Client: The target is an integrase DNA-binding domain-containing protein from Enterobacterales.

Target sequence: MKLNARQVETAKPKDKVYKLADGGGLYLEVSAKGSKYWCMKYRRPTDKKEDRLAFGVWPVITFAQARAKRDEAKKLISQGIDPQAEQKEAQSENSGAYKFETIAREWHANNK

Starting minibinder: STKALVDREMEAFGKRIWNKIKGLPYDKALKYLQDVSGNFLNGIMNLFKEFDEKADGEDSEKQKKLRENMKNKMPDAFADMYVKLLEKISQ

Here is the predicted structure of the unmutated complex.
């Protein structure tokens, strides 16, 4: 049911990205290059559509931290709050994701 | 090249993060890095979800492969930069 360190440490990259489930919507995504990212699958409380969150990079984000982040997100969902909106509002200036968004949009437009 | 552009901008991003966390206590620097990790990855995932949703089926296979390549490269480049910052705050 729950992932353990041996499963994650021995998980090897494959040709395509794949997922290792921990339960409660939490999973580790293993990229083709071997990077491992904590993610959570959930249904948005506003429109009931499926969405996902990223919590960070393993092993820097530990199992305990990822599970705590999942539990926090589930609490927000139960209160009718979309955790995506909370995460974006709380950290937008510090992430720098906006600048990479600009670069990615320009690249995408130029390579359509 | 796409890799060169991503690497250059990721290096600049890493320098901005370092300037924000240098001189902080280890626990505060670590928390900032953990928050940035989740926020950046989430932002990139949402961006490429938007690109996929706006692809109306007219994209060529080359365009699809280029977009998928970028989608994969940005998280990996971030992970590499992130590990280097963790090493710096651990010293």
């Amino acid at each position: 049911m729950k992932l353990n360190a041996r499963q994650v440490e021995t998980a090897k990259p494959k040709d395509k990205v794949y997922k290792l489930a921990d339960g409660g919507g939490l999973y580790l995504e293993v990229s083709a290059k071997g990077s491992k990212y904590w993610c959570m699958k959930y249904r948005r409380p506003t429109d009931k559509k499926e969405d996902r969150l990223a919590f960070g990079v393993w092993p820097v984000i530990t199992f305990a931290q990822a599970r705590a982040k999942r539990d926090e997100a589930k609490k927000l969902i139960s209160q009718g709050i979309d955790p995506q909106a909370e995460q974006k509002e709380a950290q937008s200036e510090n992430s720098g994701a906006y600048k990479f968004e600009t670069i990615a949009r320009e690249w995408h437009a130029n390579n359509k | 090249s796409t890799k060169a552009l991503v690497d250059r901008e990721m290096e600049a991003f890493g320098k901005r993060i370092w300037n924000k966390i240098k001189g902080l206590p280890y626990d505060k620097a670590l928390k900032y890095l953990q928050d940035v990790s989740g926020n950046f990855l989430n932002g990139i995932m949402n961006l490429f979800k938007e690109f996929d949703e706006k692809a109306d089926g007219e994209d060529s296979e080359k365009q699809k492969k280029l977009r998928e390549n970028m989608k994969n490269k940005m998280p990996d480049a971030f992970a590499d930069m992130y590990v280097k910052l963790l090493e710096k705050i651990s010293q």

Consultant: Every structure and effect we discuss is predicted, and none rests on a measurement.

Client: Is the F40->S + L66->G design likely to gain or lose affinity for the target?

Consultant: It is predicted to lose affinity. In the parent sequence, the best one so far, binder F40 rests against target F100, and binder L66 against target W107. The variant has no reliable pose. Stripping hydrophobic cover from those rings is a plausible cause, but neither mutation can be blamed alone.

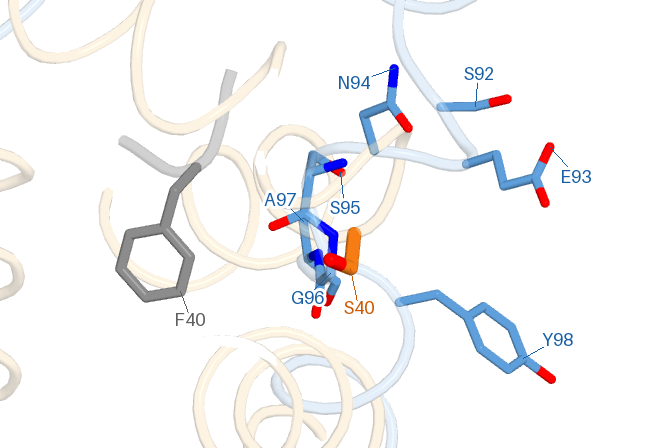
F40->S laid onto the parent's pose near target G96, A97 and Y98, with the old side chain gray, the new one orange and target residues blue. Throughout, dashed lines are the polar contacts of just the one model drawn; the text goes by what most predictions agree on, which may be fewer bonds.

Client: I only have budget for designs that improve binding. Does Q34->M qualify?

Consultant: It doesn't; predicted binding goes down. Binder Q34, in helix 2, hydrogen-bonds to the target's V60 backbone and Q65, and leans on I61. Methionine's placement is uncertain, but it lacks glutamine's amide, so it probably forfeits those bonds.

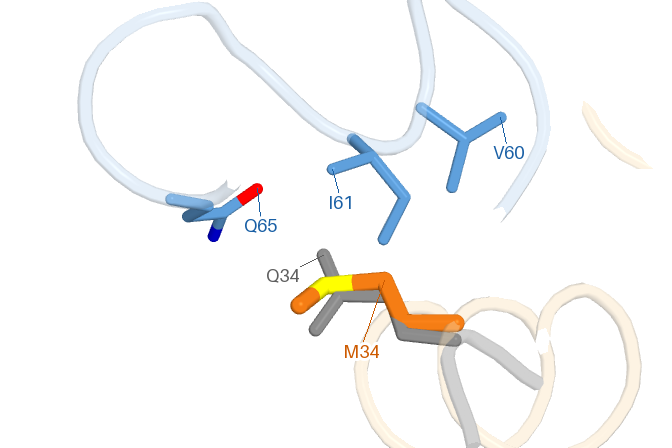
Q34->M beside target V60, I61 and Q65.

Client: Is M45->K better, worse or the same as the parent sequence for binding?

Consultant: Worse, by prediction. Binder M45, in helix 2, lies against the target's strand residues C39, R52 and A54. No dependable pose emerges with lysine. I infer that a positive charge near target R52 suits this surface less than a flexible nonpolar chain does.

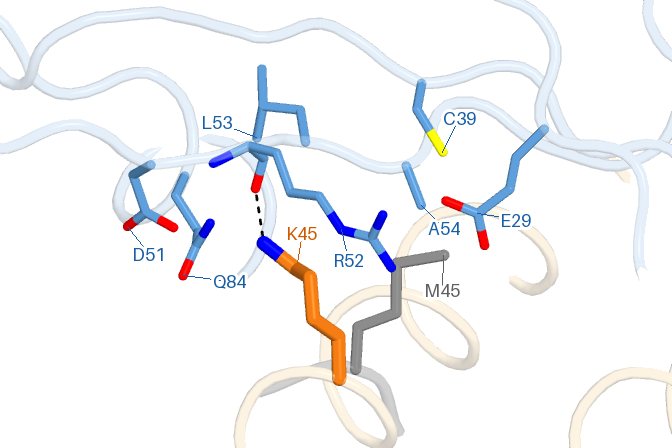
M45->K with target C39, R52 and A54.

Client: Is P75->I harmful or helpful to the complex?

Consultant: Helpful, with a large predicted gain. Binder P75, in helix 3, sits against target Y37, and isoleucine keeps that contact, although the backbone hydrogen bonds from binder positions 75 and 76 to Y37 disappear. Elsewhere, binder F48 now meets target A104 and W107, and binder Q34 settles against target V60. Proline tends to distort helices, so replacing it may let the binder seat better. This design becomes the parent sequence.

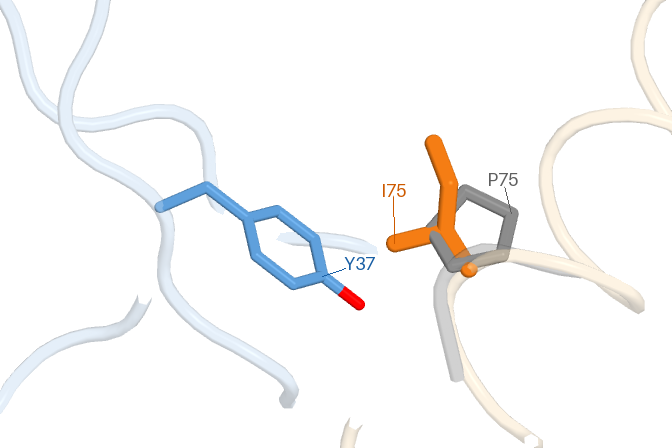
P75->I next to target Y37.

Client: So if I introduce N39->K + M74->L, does binding go down?

Consultant: No, it is expected to hold about steady. At binder position 39, lysine keeps the contact with target Q91 and adds A90. Binder M74 lies against target I103 and A104, whereas leucine only grazes F100 and A104. The mutations may each be neutral or may offset one another, and neither is kept.

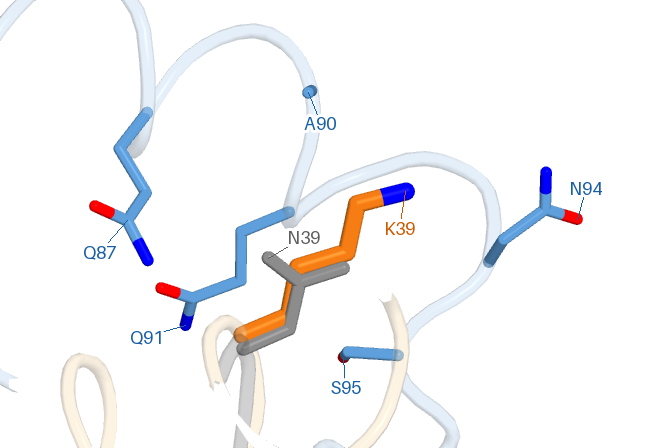
N39->K near target Q87, A90 and Q91.

Client: Assess whether N42->Y + E68->Y is likely to gain or lose affinity.

Consultant: The prediction is a loss. Binder N42, in helix 2, hydrogen-bonds to the target's A54 backbone, Q84 and Q87. Tyrosine bonds instead to the backbone of target Q84 and K88, giving up the link to the strand at A54. Binder position 68 goes from skimming target V17 to resting on it. Losing asparagine's compact bridge between strand and helix may be the cost, though the pairing leaves that open.

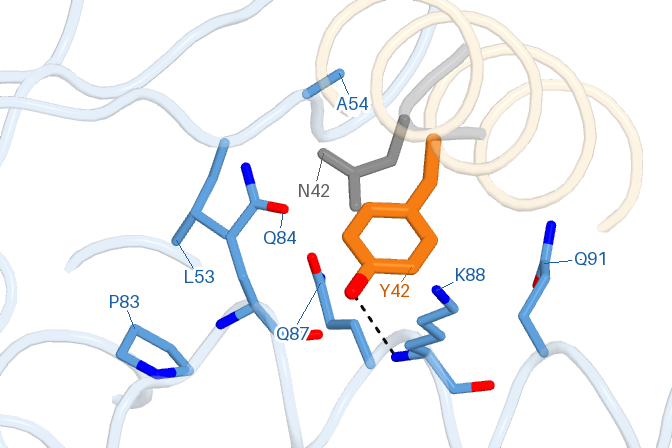
N42->Y among target A54, Q84, Q87 and K88.

Client: Does M45->D + N46->D earn a place in my budget?

Consultant: It doesn't; computed binding falls sharply. In the parent sequence, binder M45 covers target C39, R52 and A54, while binder N46 hydrogen-bonds to target Q84. The variant cannot be placed with confidence. Short, charged aspartates probably supply little of that cover and are costly to shield from water, but their separate shares are unknown.

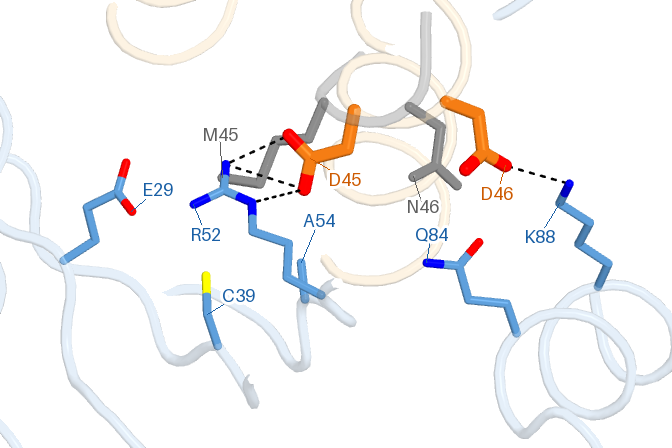
M45->D + N46->D with target C39, R52, A54 and Q84.

Client: How does M70->I compare with the parent sequence: better, worse or the same?

Consultant: About the same in predicted binding. Either side chain reaches from binder helix 3 to target W107, suggesting that both hydrophobic shapes serve. Binder A79 picks up target V57, while binder F48 loses target W107. The parent sequence keeps M70.

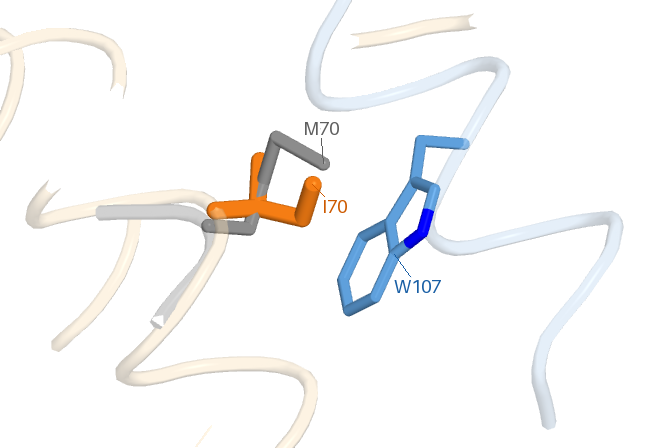
M70->I beside target W107.

Client: Would F48->K help or harm the complex?

Consultant: It is predicted to harm it. Binder F48, in helix 2, nestles against target A104 and W107, whereas lysine finds no lasting contact with the target. That nonpolar patch probably offers little to a charged side chain.

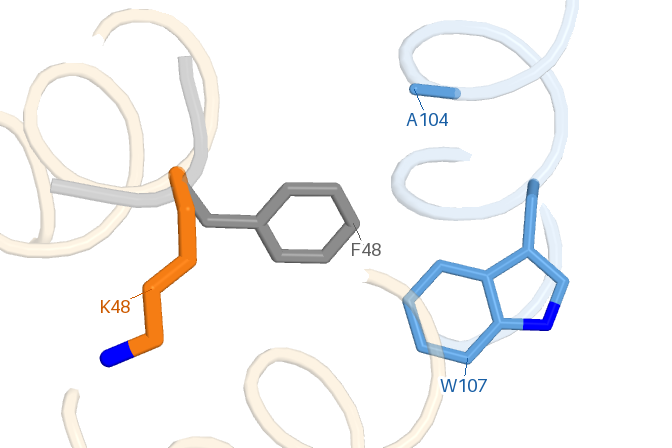
F48->K with target A104 and W107.

Client: If I put in M74->Y, does binding drop?

Consultant: No, modelled binding stays roughly level. In place of methionine's contacts with target I103 and A104, tyrosine lies against target F100 and A104 and hydrogen-bonds to their backbone. Binder F48 loses target W107. The added bonds bring no clear net benefit, so M74 stays.

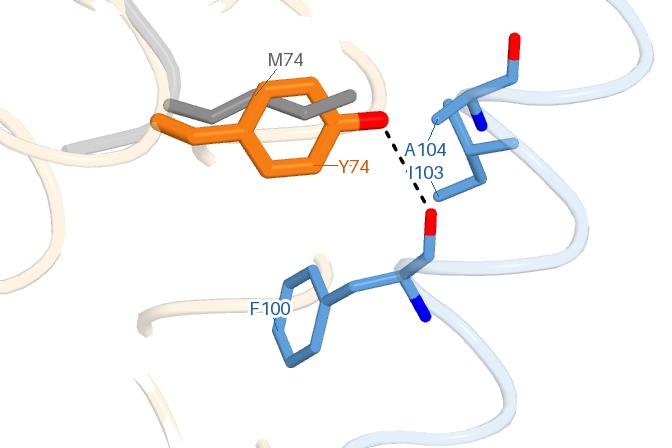
M74->Y near target F100, I103 and A104.

Client: Should I expect E9->L to gain or lose affinity?

Consultant: Expect it to lose affinity. Binder E9, in helix 1, touches target F100 and I103. Leucine retains these and adds K99, while binder M74 loses target I103. The contacts don't clearly explain the decline, though glutamate's charge may be useful near target K99.

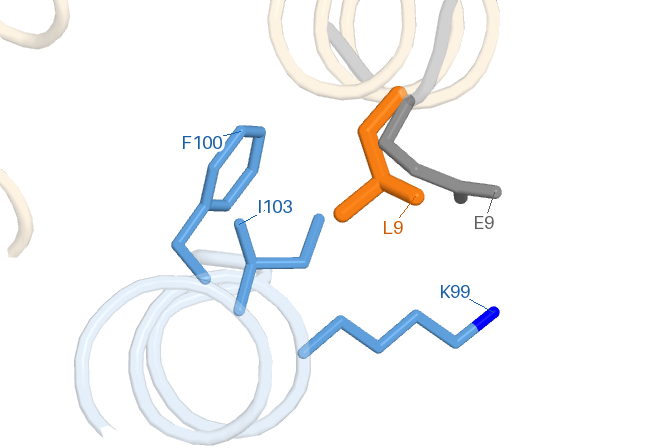
E9->L alongside target K99, F100 and I103.

Client: Does N46->L qualify as an improvement worth paying for?

Consultant: It doesn't; predicted binding weakens. Binder N46 hydrogen-bonds to target Q84, whereas leucine merely rests against Q84 and K88. Binder F48 also loses target W107, but that happens in neutral designs too, so the missing hydrogen bond is the likelier cause.

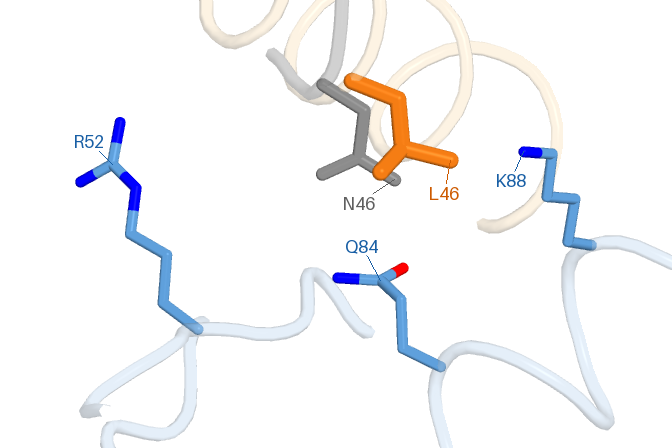
N46->L near target R52, Q84 and K88.

Client: Is M10->F + S37->L better than the parent sequence, worse or the same?

Consultant: Worse, as modelled. Binder position 10 touches target F100 with either residue. Binder S37 sits against target V57, but leucine makes no stable contact. Meanwhile, binder L41 gains target A54, and binder M74 shifts from target I103 to F100. Position 37 may need a small side chain, although this design doesn't isolate it.

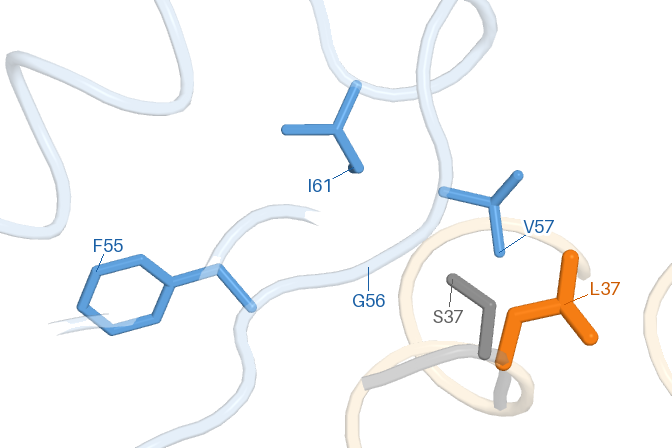
S37->L with target F55, G56, V57 and I61.

Client: Is M10->S + L66->K harmful or helpful?

Consultant: Helpful, and the predicted gain is large. Binder S10, in helix 1, only brushes target F100, where methionine makes fuller contact. Binder K66, in helix 3, lies against target W107 as leucine does. Binder L33, L41 and F78 gain contacts with target V60, A54 and F100 respectively, while binder Y82 loosens from target V57 and V60.

Lysine can offer an aromatic ring both a hydrocarbon stem and a positive charge, and serine may give its neighbors room to settle, but the credit cannot be divided. Both mutations enter the parent sequence.

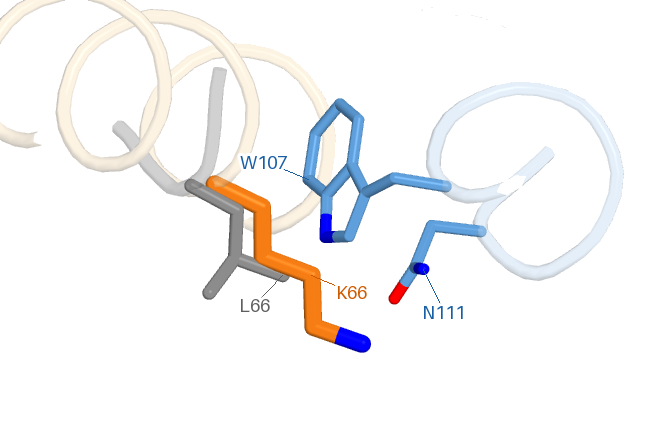
L66->K beside target W107 and N111.

Client: So with M45->W + M74->W, does binding go down?

Consultant: Yes, it is predicted to drop. Binder W45 keeps methionine's contacts with target Y37, C39, R52 and A54 and adds L53. Binder W74 trades target A104 for F100. Elsewhere, binder T2 loses target W107, binder L33 loses target V60, and binder N42 switches a hydrogen bond from target Q84 to Q87. The bulk of one or both tryptophans may disturb the wider fit.

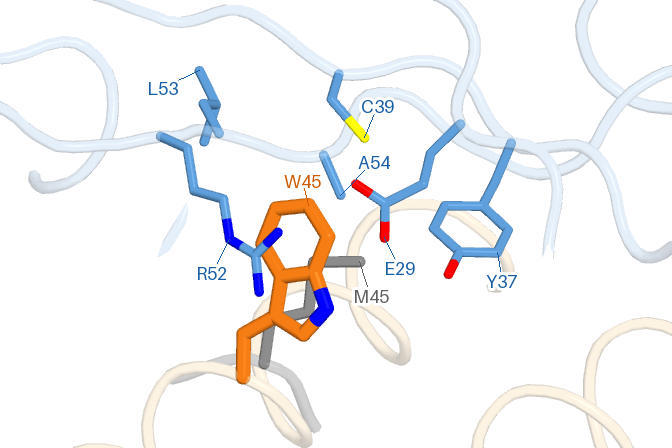
M45->W among target Y37, C39, R52, L53 and A54.

Client: Is Y82->L likely to gain or lose affinity?

Consultant: It is predicted to gain affinity. Binder Y82, in helix 3, scarcely reaches target V57 and V60, while leucine fits against both. Binder F78 moves from target F100 to V57, and binder L5 and L33 lose target I103 and V60 respectively. A compact aliphatic side chain seems to match these valines better than a large ring with a polar tip. The mutation is kept.

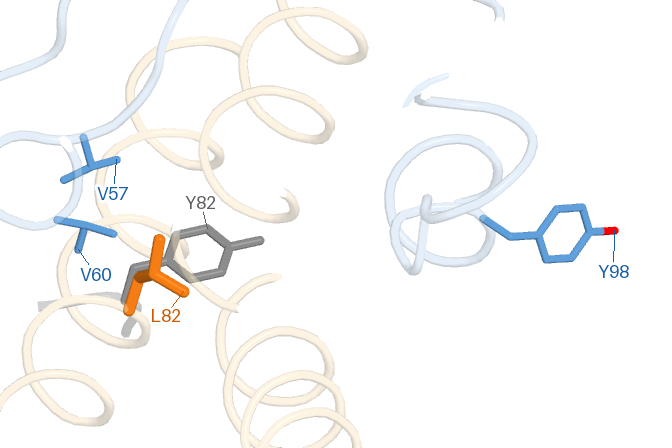
Y82->L near target V57, V60 and Y98.

Client: Which design ranks highest overall?

Consultant: The one carrying M10->S + L66->K + P75->I + Y82->L. Its predicted binding is far better than the starting sequence's, and its interface is modelled with confidence.

Its sequence: STKALVDRESEAFGKRIWNKIKGLPYDKALKYLQDVSGNFLNGIMNLFKEFDEKADGEDSEKQKKKRENMKNKMIDAFADMLVKLLEKISQ

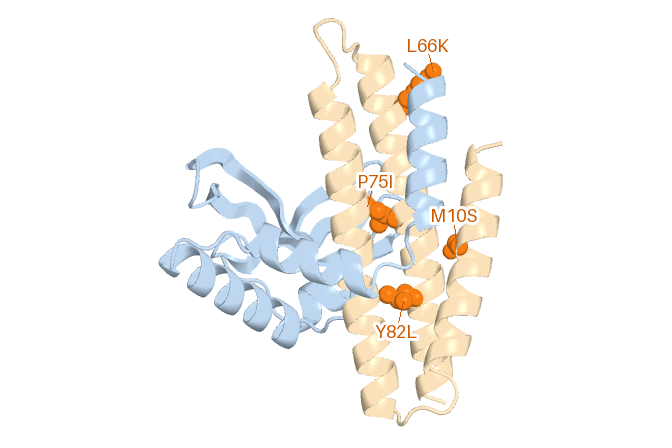
The whole final complex, with the target pale blue, the binder pale orange and side chains that differ from the start as orange spheres.

Client: What does this target want from a binder?

Consultant: The predictions favor hydrophobic cover for the target helix bearing F100, I103, A104 and W107, supplied by binder F13, F40, F48, M70 and M74. Position 70 tolerates isoleucine, and 74 tolerates tyrosine. They also favor binder I75 against target Y37, binder L82 against target V57 and V60, and methionine at binder position 45 over the target's strands.

Among the binder's polar residues, they favor the hydrogen-bonding amides Q34, N42 and N46, glutamate at 9, probably a small residue at 37, and S10 together with K66.

They argue against proline at binder position 75, lysine at 45 or 48, and nonpolar replacements at 9, 34 or 46. As pairs, aspartates at 45 and 46, tryptophans at 45 and 74, and very small residues at 40 and 66 are also disfavored.